# Design review: a nanobody against the DUF2653 family protein from Priestia

The target is a DUF2653 family protein from Priestia, and the sequence shown may be one domain of it.

Target: MMEIKFNEQNVHDSVCEYIAYHEKNVSPYEVSVELCTDDFEEFYARVEFGGYEKTIYTKELIEAIHLNLVDKHNFDRNMLKTEVTFAEGEGIIAFVKVERGLSLVK

Starting nanobody: QVQLVESGGGLVQSGDSLRLSCTASGRPFSILDLGWYRQAPGKRRELVADIYSNGIEVYADSVKGRFTISRDNTKDTVYLQMNSLKPEDTAVYYCNAFNRRLNVEYWGKGTQVTVSS

Every structure described here is a computed model, and every verdict on binding comes from computed interface scores, not from experiment. Residues are numbered sequentially along each chain as shown.

## I56T

The first variant replaced the binder's Ile56, in CDR2, with threonine. In the starting design, Ile56 lay against two target residues, Phe6 on a strand and Asn10 on a helix.

The replacement was computed to be strongly unfavorable, so the starting design remained the working design. The model gave no reliable placement for the variant, which means that no new contacts can be read for Thr56. A likely reason is that threonine is smaller and more polar than isoleucine, and so offers less greasy surface to the target's Phe6.

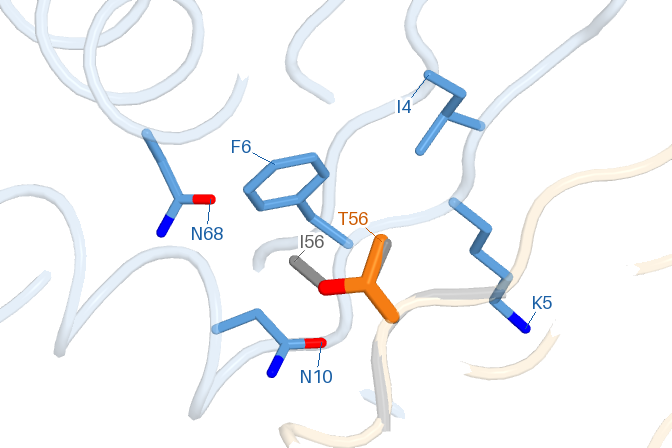
Close-up of I56T laid onto the earlier design's pose, with the old side chain in gray, the new one in orange and target residues including Phe6 and Asn10 in blue. Throughout, dashed lines are the polar contacts of just the one model drawn; some don't hold up in repeat predictions, and the text doesn't count them.

## E57P

Next came E57P, one position along in CDR2. The binder's Glu57 met the target through its backbone, which was hydrogen-bonded to the backbone of Lys5 on a target strand.

This variant was computed to be strongly unfavorable, and the starting design was kept. Its pose was too uncertain to show what Pro57 would touch. Proline is rigid and lacks the backbone N–H that other residues have, so it probably disturbed the backbone pairing with the target's Lys5.

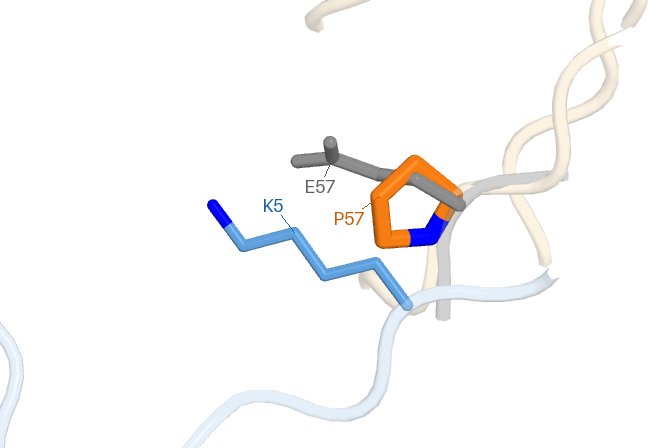
Close-up of E57P laid onto the earlier design's pose, with the target's Lys5 drawn.

## I56H

This variant returned to position 56 and put histidine there. The residue replaced was again the starting Ile56, resting on the target's Phe6 and Asn10.

Strongly unfavorable was the computed verdict here too, and the working design did not change. The modelled complex was not dependable enough to assign contacts to His56. Histidine is larger than threonine but still polar, which suggests that size alone does not make up for losing a hydrophobic side chain beside Phe6.

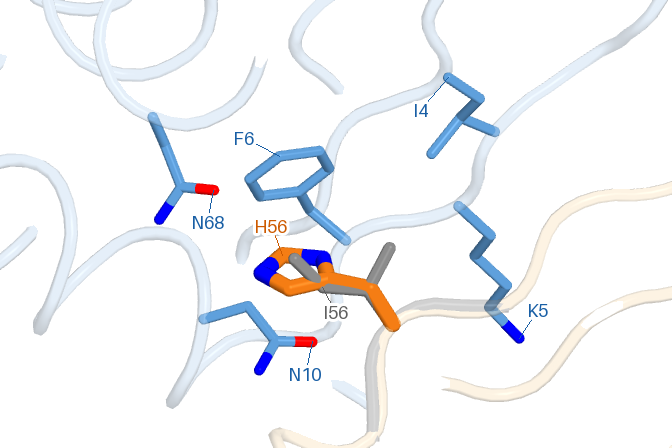
Close-up of I56H laid onto the earlier design's pose, with target residues including Phe6, Asn10 and Asn68.

## Y52Q

In Y52Q, the CDR2 residue Tyr52 gave way to glutamine. Tyr52 had been lying against His73, a residue on a target helix.

The change was computed to be strongly unfavorable, leaving the starting design in place. No trustworthy pose emerged, so the fate of the contact with the target's His73 is unknown. Glutamine can form hydrogen bonds but has no aromatic ring, and the loss of that ring's broad, flat surface against His73 is the probable cause.

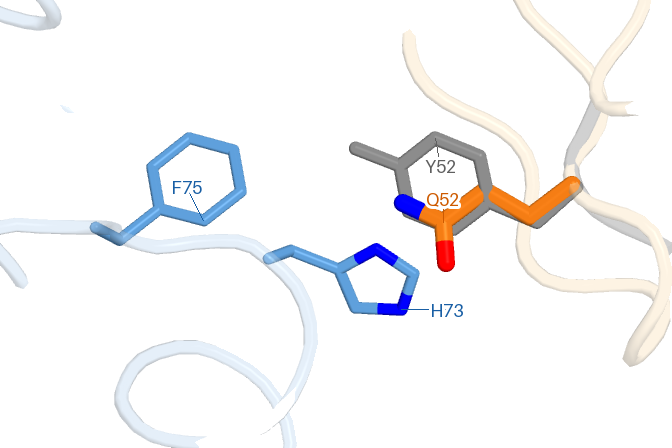
Close-up of Y52Q laid onto the earlier design's pose, with the target's His73 and Phe75 drawn.

## Y52L

The same tyrosine was then replaced with leucine, a hydrophobic residue without a ring. The contact at stake was unchanged: binder Tyr52 against target His73.

Y52L was also computed to be strongly unfavorable, and the starting design stayed as the working design. Once more the model was unsure how the two proteins would sit together. Since leucine is greasy and glutamine is polar, what the two failures share is the missing aromatic ring, which fits the idea that His73 favors an aromatic partner.

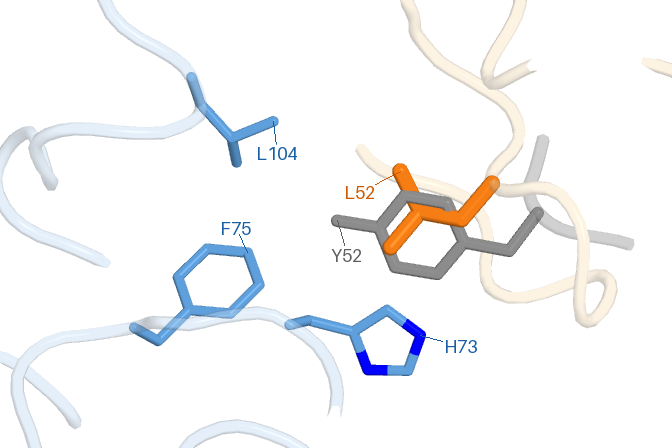
Close-up of Y52L, with the target's His73, Phe75 and Leu104 drawn.

## G55T

Gly55 sits in the CDR2 loop between Asn54 and Ile56, and this variant made it threonine. The glycine had only a marginal contact with the target's Asn10.

The computed outcome was strongly unfavorable, so Gly55 was retained. The variant's pose could not be relied on, and no contact for Thr55 can be described. Threonine brings a branched side chain to a place where there had been none, and that added bulk may have been hard to fit near Asn10.

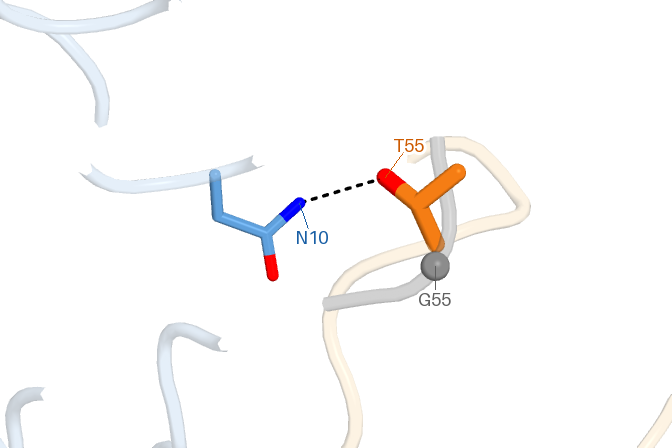
Close-up of G55T, with the target's Asn10 drawn.

## R100M

Here the replacement moved to CDR3, where Arg100 became methionine. The arginine side chain had hydrogen-bonded to the backbone of the target's Lys72 and to His73 beside it on the same helix, and it also lay against His73.

R100M was computed to be unfavorable, by a plain margin rather than an extreme one, and the working design kept its arginine. The contacts of Met100 could not be determined with confidence. Methionine is long and flexible but has no charge and cannot replace arginine's hydrogen bonds, which probably accounts for the loss.

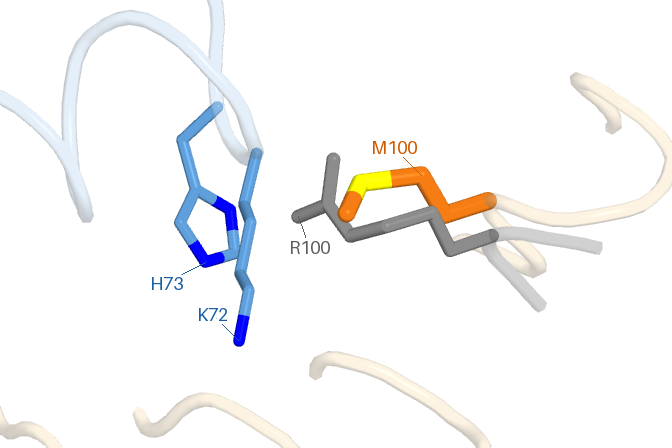
Close-up of R100M, with the target's Lys72 and His73 drawn.

## G55S

This variant again altered Gly55, now to serine. As before, the glycine made no more than slight contact with the target's Asn10.

The replacement was computed to be favorable, and G55S was carried forward into a new working design. Ser55 itself still only grazed Asn10, and elsewhere the hydrogen bond from the binder's Arg100 to the target's His73 disappeared from the model. The listed contacts therefore do not explain the gain. Serine is smaller than threonine, which may be why this position accepted one and not the other.

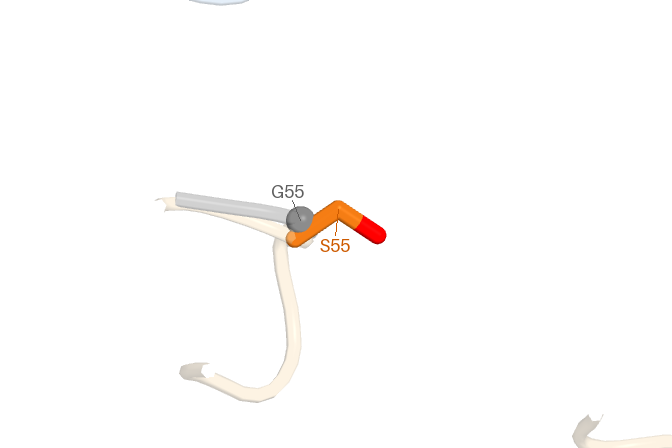
Close-up of G55S, where no target residue lies close enough to be drawn.

## I56N

With Ser55 in place, Ile56 was replaced with asparagine. The isoleucine was still positioned against the target's Phe6 and Asn10.

I56N was computed to be strongly unfavorable compared with the G55S design, which remained the working design. The model did not commit to one arrangement of the complex. Asparagine could in principle pair with the target's Asn10, but it is a poor match for Phe6, and its polarity is the likely problem.

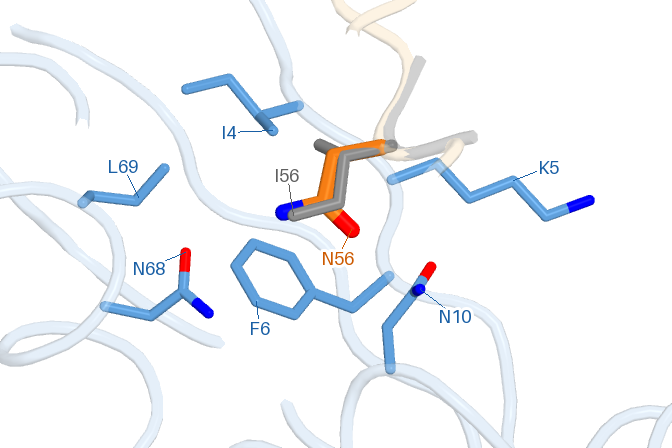
Close-up of I56N laid onto the earlier design's pose, with target residues including Phe6, Asn10 and Asn68.

## I56R

Arginine was the next residue placed at position 56, again in exchange for the isoleucine that covered part of the target's Phe6 and Asn10.

This too was computed to be strongly unfavorable, and Ile56 stayed. How Arg56 would meet the target remained unresolved in the model. Arginine is long and positively charged, and burying a charge beside Phe6 is probably costly. The target's Lys5 is also close by and would not welcome a second positive charge.

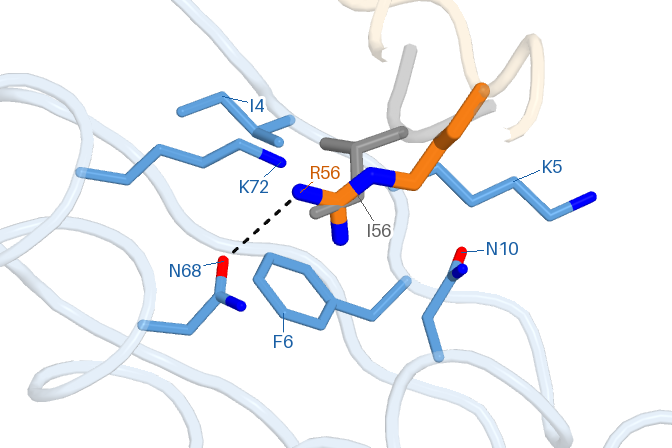
Close-up of I56R, with target residues including Lys5, Phe6, Asn10 and Lys72.

## N54S

The variant N54S changed another residue of the CDR2 loop. Asn54 had used its backbone, not its side chain, to hydrogen-bond to the target's Asn10.

It was computed to be favorable, and the working design now carried G55S/N54S. Ser54 kept the same backbone hydrogen bond to Asn10, so the main contact was not what changed. The smaller serine side chain may simply sit more easily beside the target, though the contacts do not prove it.

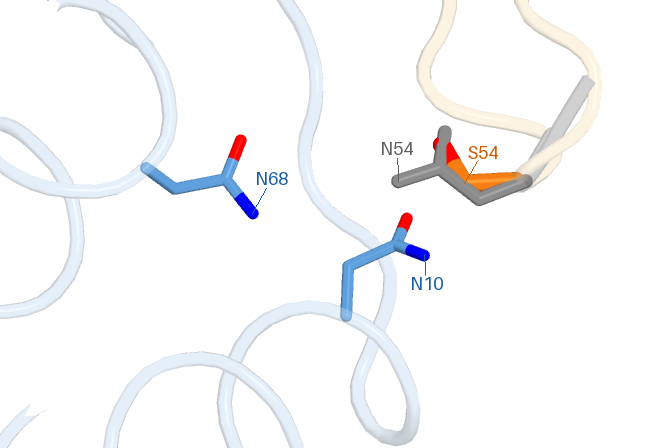
Close-up of N54S, with the target's Asn10 and Asn68 drawn.

## N99D

Asn99 lies in CDR3, next to Arg100, and this variant turned it into aspartate. The asparagine had no lasting contact with the target.

The replacement was computed to be neutral, and the working design was left as it was. Asp99 made no stable contact either. A new negative charge had little predicted effect here, which is reasonable for a side chain that does not engage the target.

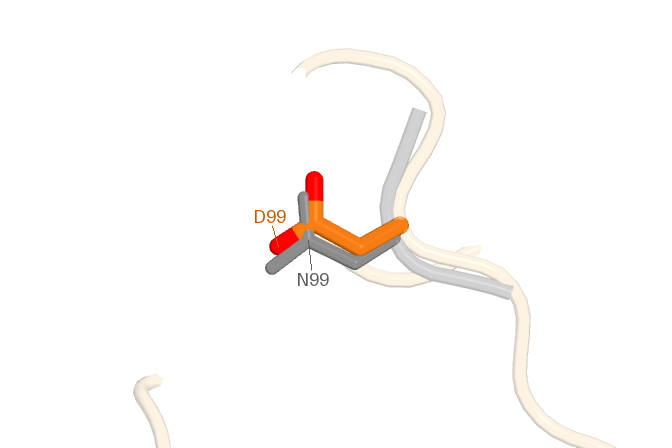
Close-up of N99D, where no target residue lies close enough to be drawn.

## S54Y

Position 54 was changed again, this time from the newly adopted serine to tyrosine. Ser54 was holding the backbone hydrogen bond to the target's Asn10.

S54Y was computed to be strongly unfavorable, and Ser54 was kept. The model offered no firm pose, so it is unclear whether the backbone bond survived. Tyrosine is far larger than serine or asparagine, and its bulk probably could not be accommodated so close to Asn10.

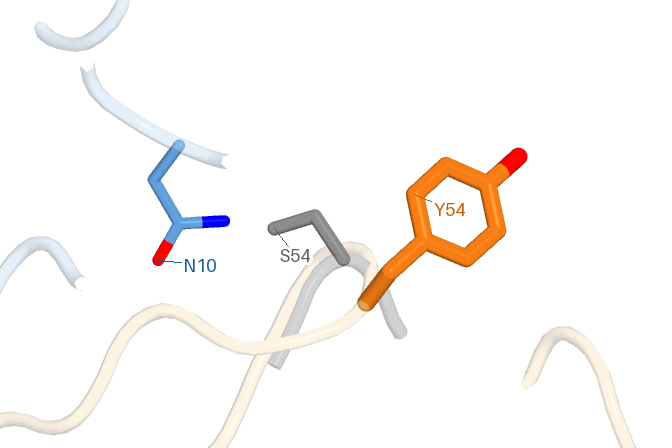
Close-up of S54Y laid onto the earlier design's pose, with the target's Asn10 drawn.

## Y52L in the G55S/N54S design

Y52L was now made in the updated working design. Tyr52 still rested against the target's His73, as it had at the start.

The replacement was again computed to be strongly unfavorable, and the tyrosine remained. As in the earlier background, the binding pose was left in doubt. The two serines in CDR2 had not made leucine acceptable, which strengthens the inference that an aromatic ring matters opposite His73.

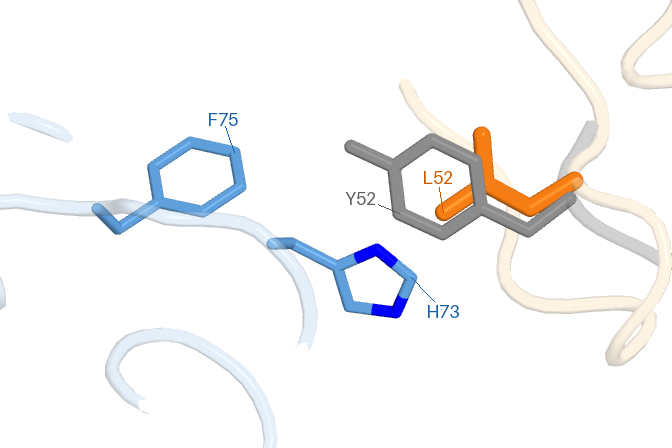
Close-up of Y52L in the updated design, with the target's His73 and Phe75 drawn.

## V58I

In V58I, a CDR2 valine became isoleucine, a residue of the same character with one more carbon. Val58 had been nestled against Met2 and Ile4, both on a target strand.

This was computed to be unfavorable, by a plain margin, and Val58 was retained. Ile58 touched the same two target residues, so the contacts alone do not explain the drop. The extra bulk may fit slightly less well in a space that valine already fills.

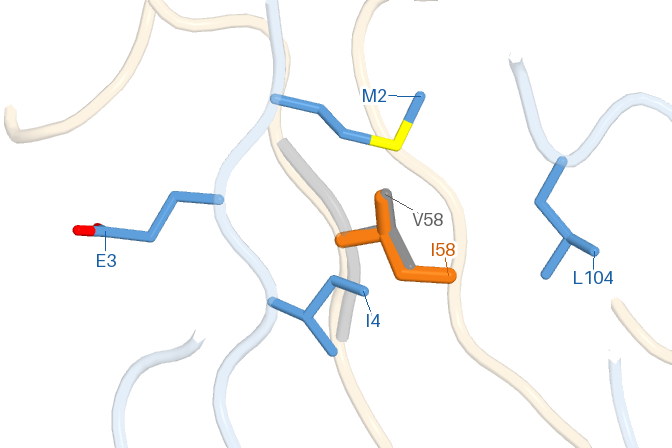
Close-up of V58I, with target residues including Met2 and Ile4.

## D50K

This variant reversed a charge at the start of CDR2, from aspartate to lysine. In the working design, Asp50 formed a salt bridge with Lys106, in a loop of the target.

D50K was computed to be favorable and was carried forward, giving G55S/N54S/D50K. Lys50 had no steady contact with the target, and the binder's Tyr37 also lost its contact with Lys106. Giving up a salt bridge would normally be expected to hurt, so the contacts leave this gain unexplained.

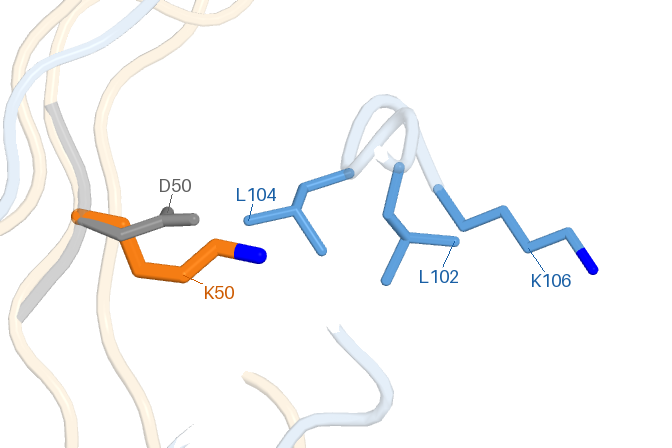
Close-up of D50K, with the target's Leu102, Leu104 and Lys106 drawn.

## E105D

Finally, Glu105 in CDR3 was shortened to aspartate. The glutamate was at the edge of reach of the target's Lys106.

The change was computed to be neutral, and Glu105 stayed. Asp105 had no stable contact with the target. The negative charge was preserved and the original contact was slight, so a small effect is unsurprising.

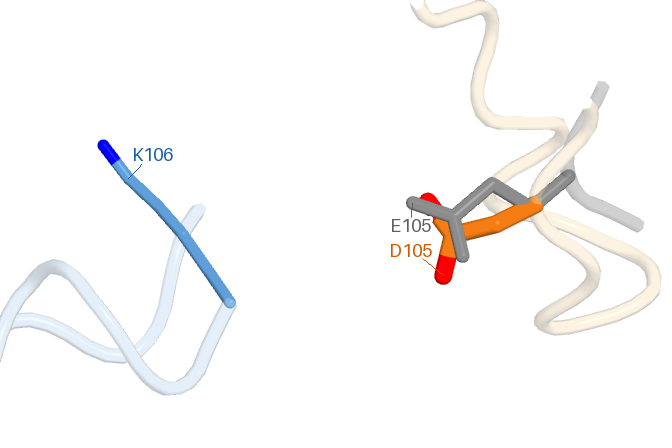
Close-up of E105D, with the target's Lys106 drawn.

## The final design

The best design overall was the one carrying G55S/N54S/D50K. Compared with the start, the three replacements together were computed to be strongly favorable, and the model placed the complex with confidence.

Final nanobody: QVQLVESGGGLVQSGDSLRLSCTASGRPFSILDLGWYRQAPGKRRELVAKIYSSSIEVYADSVKGRFTISRDNTKDTVYLQMNSLKPEDTAVYYCNAFNRRLNVEYWGKGTQVTVSS

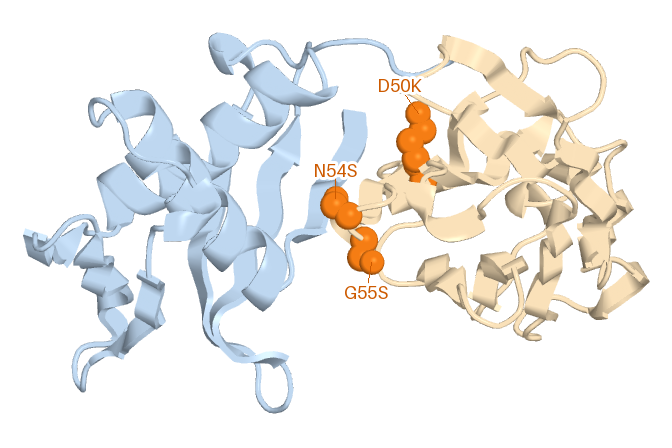
The whole final complex, with the target in pale blue, the binder in pale orange and the side chains that differ from the start as orange spheres.

## What this target wants from a binder

The predictions favor a CDR2 that runs alongside the target's first strand, supported by an arginine from CDR3. Binder residues 57, 59 and 61 pair through their backbones with the target's Lys5, Glu3 and Met1. Proline at 57 was predicted to be very costly, so residues that leave this backbone free to pair are the safer choice.

Position 56 needs a hydrophobic side chain against Phe6 and Asn10. Threonine, histidine, asparagine and arginine all failed there in the predictions, while other hydrophobic residues remain untested. Position 52 favors tyrosine against His73, since neither glutamine nor leucine could stand in for it. Position 58 favors valine over the slightly larger isoleucine against Met2 and Ile4.

Near Asn10, small residues are preferred. Serine was favored at both 54 and 55, whereas tyrosine at 54 and threonine at 55 were strongly disfavored. At position 100, arginine is preferred to methionine, and its hydrogen bond to His73 is present in the final model. That bond was absent when G55S first scored well, so it is probably helpful but not decisive by itself.

Around Lys106, a salt bridge should not be assumed to help: lysine at 50 was favored over the aspartate that formed one, for reasons the contacts do not show. Positions 99 and 105 had little predicted influence in the single conservative change tried at each.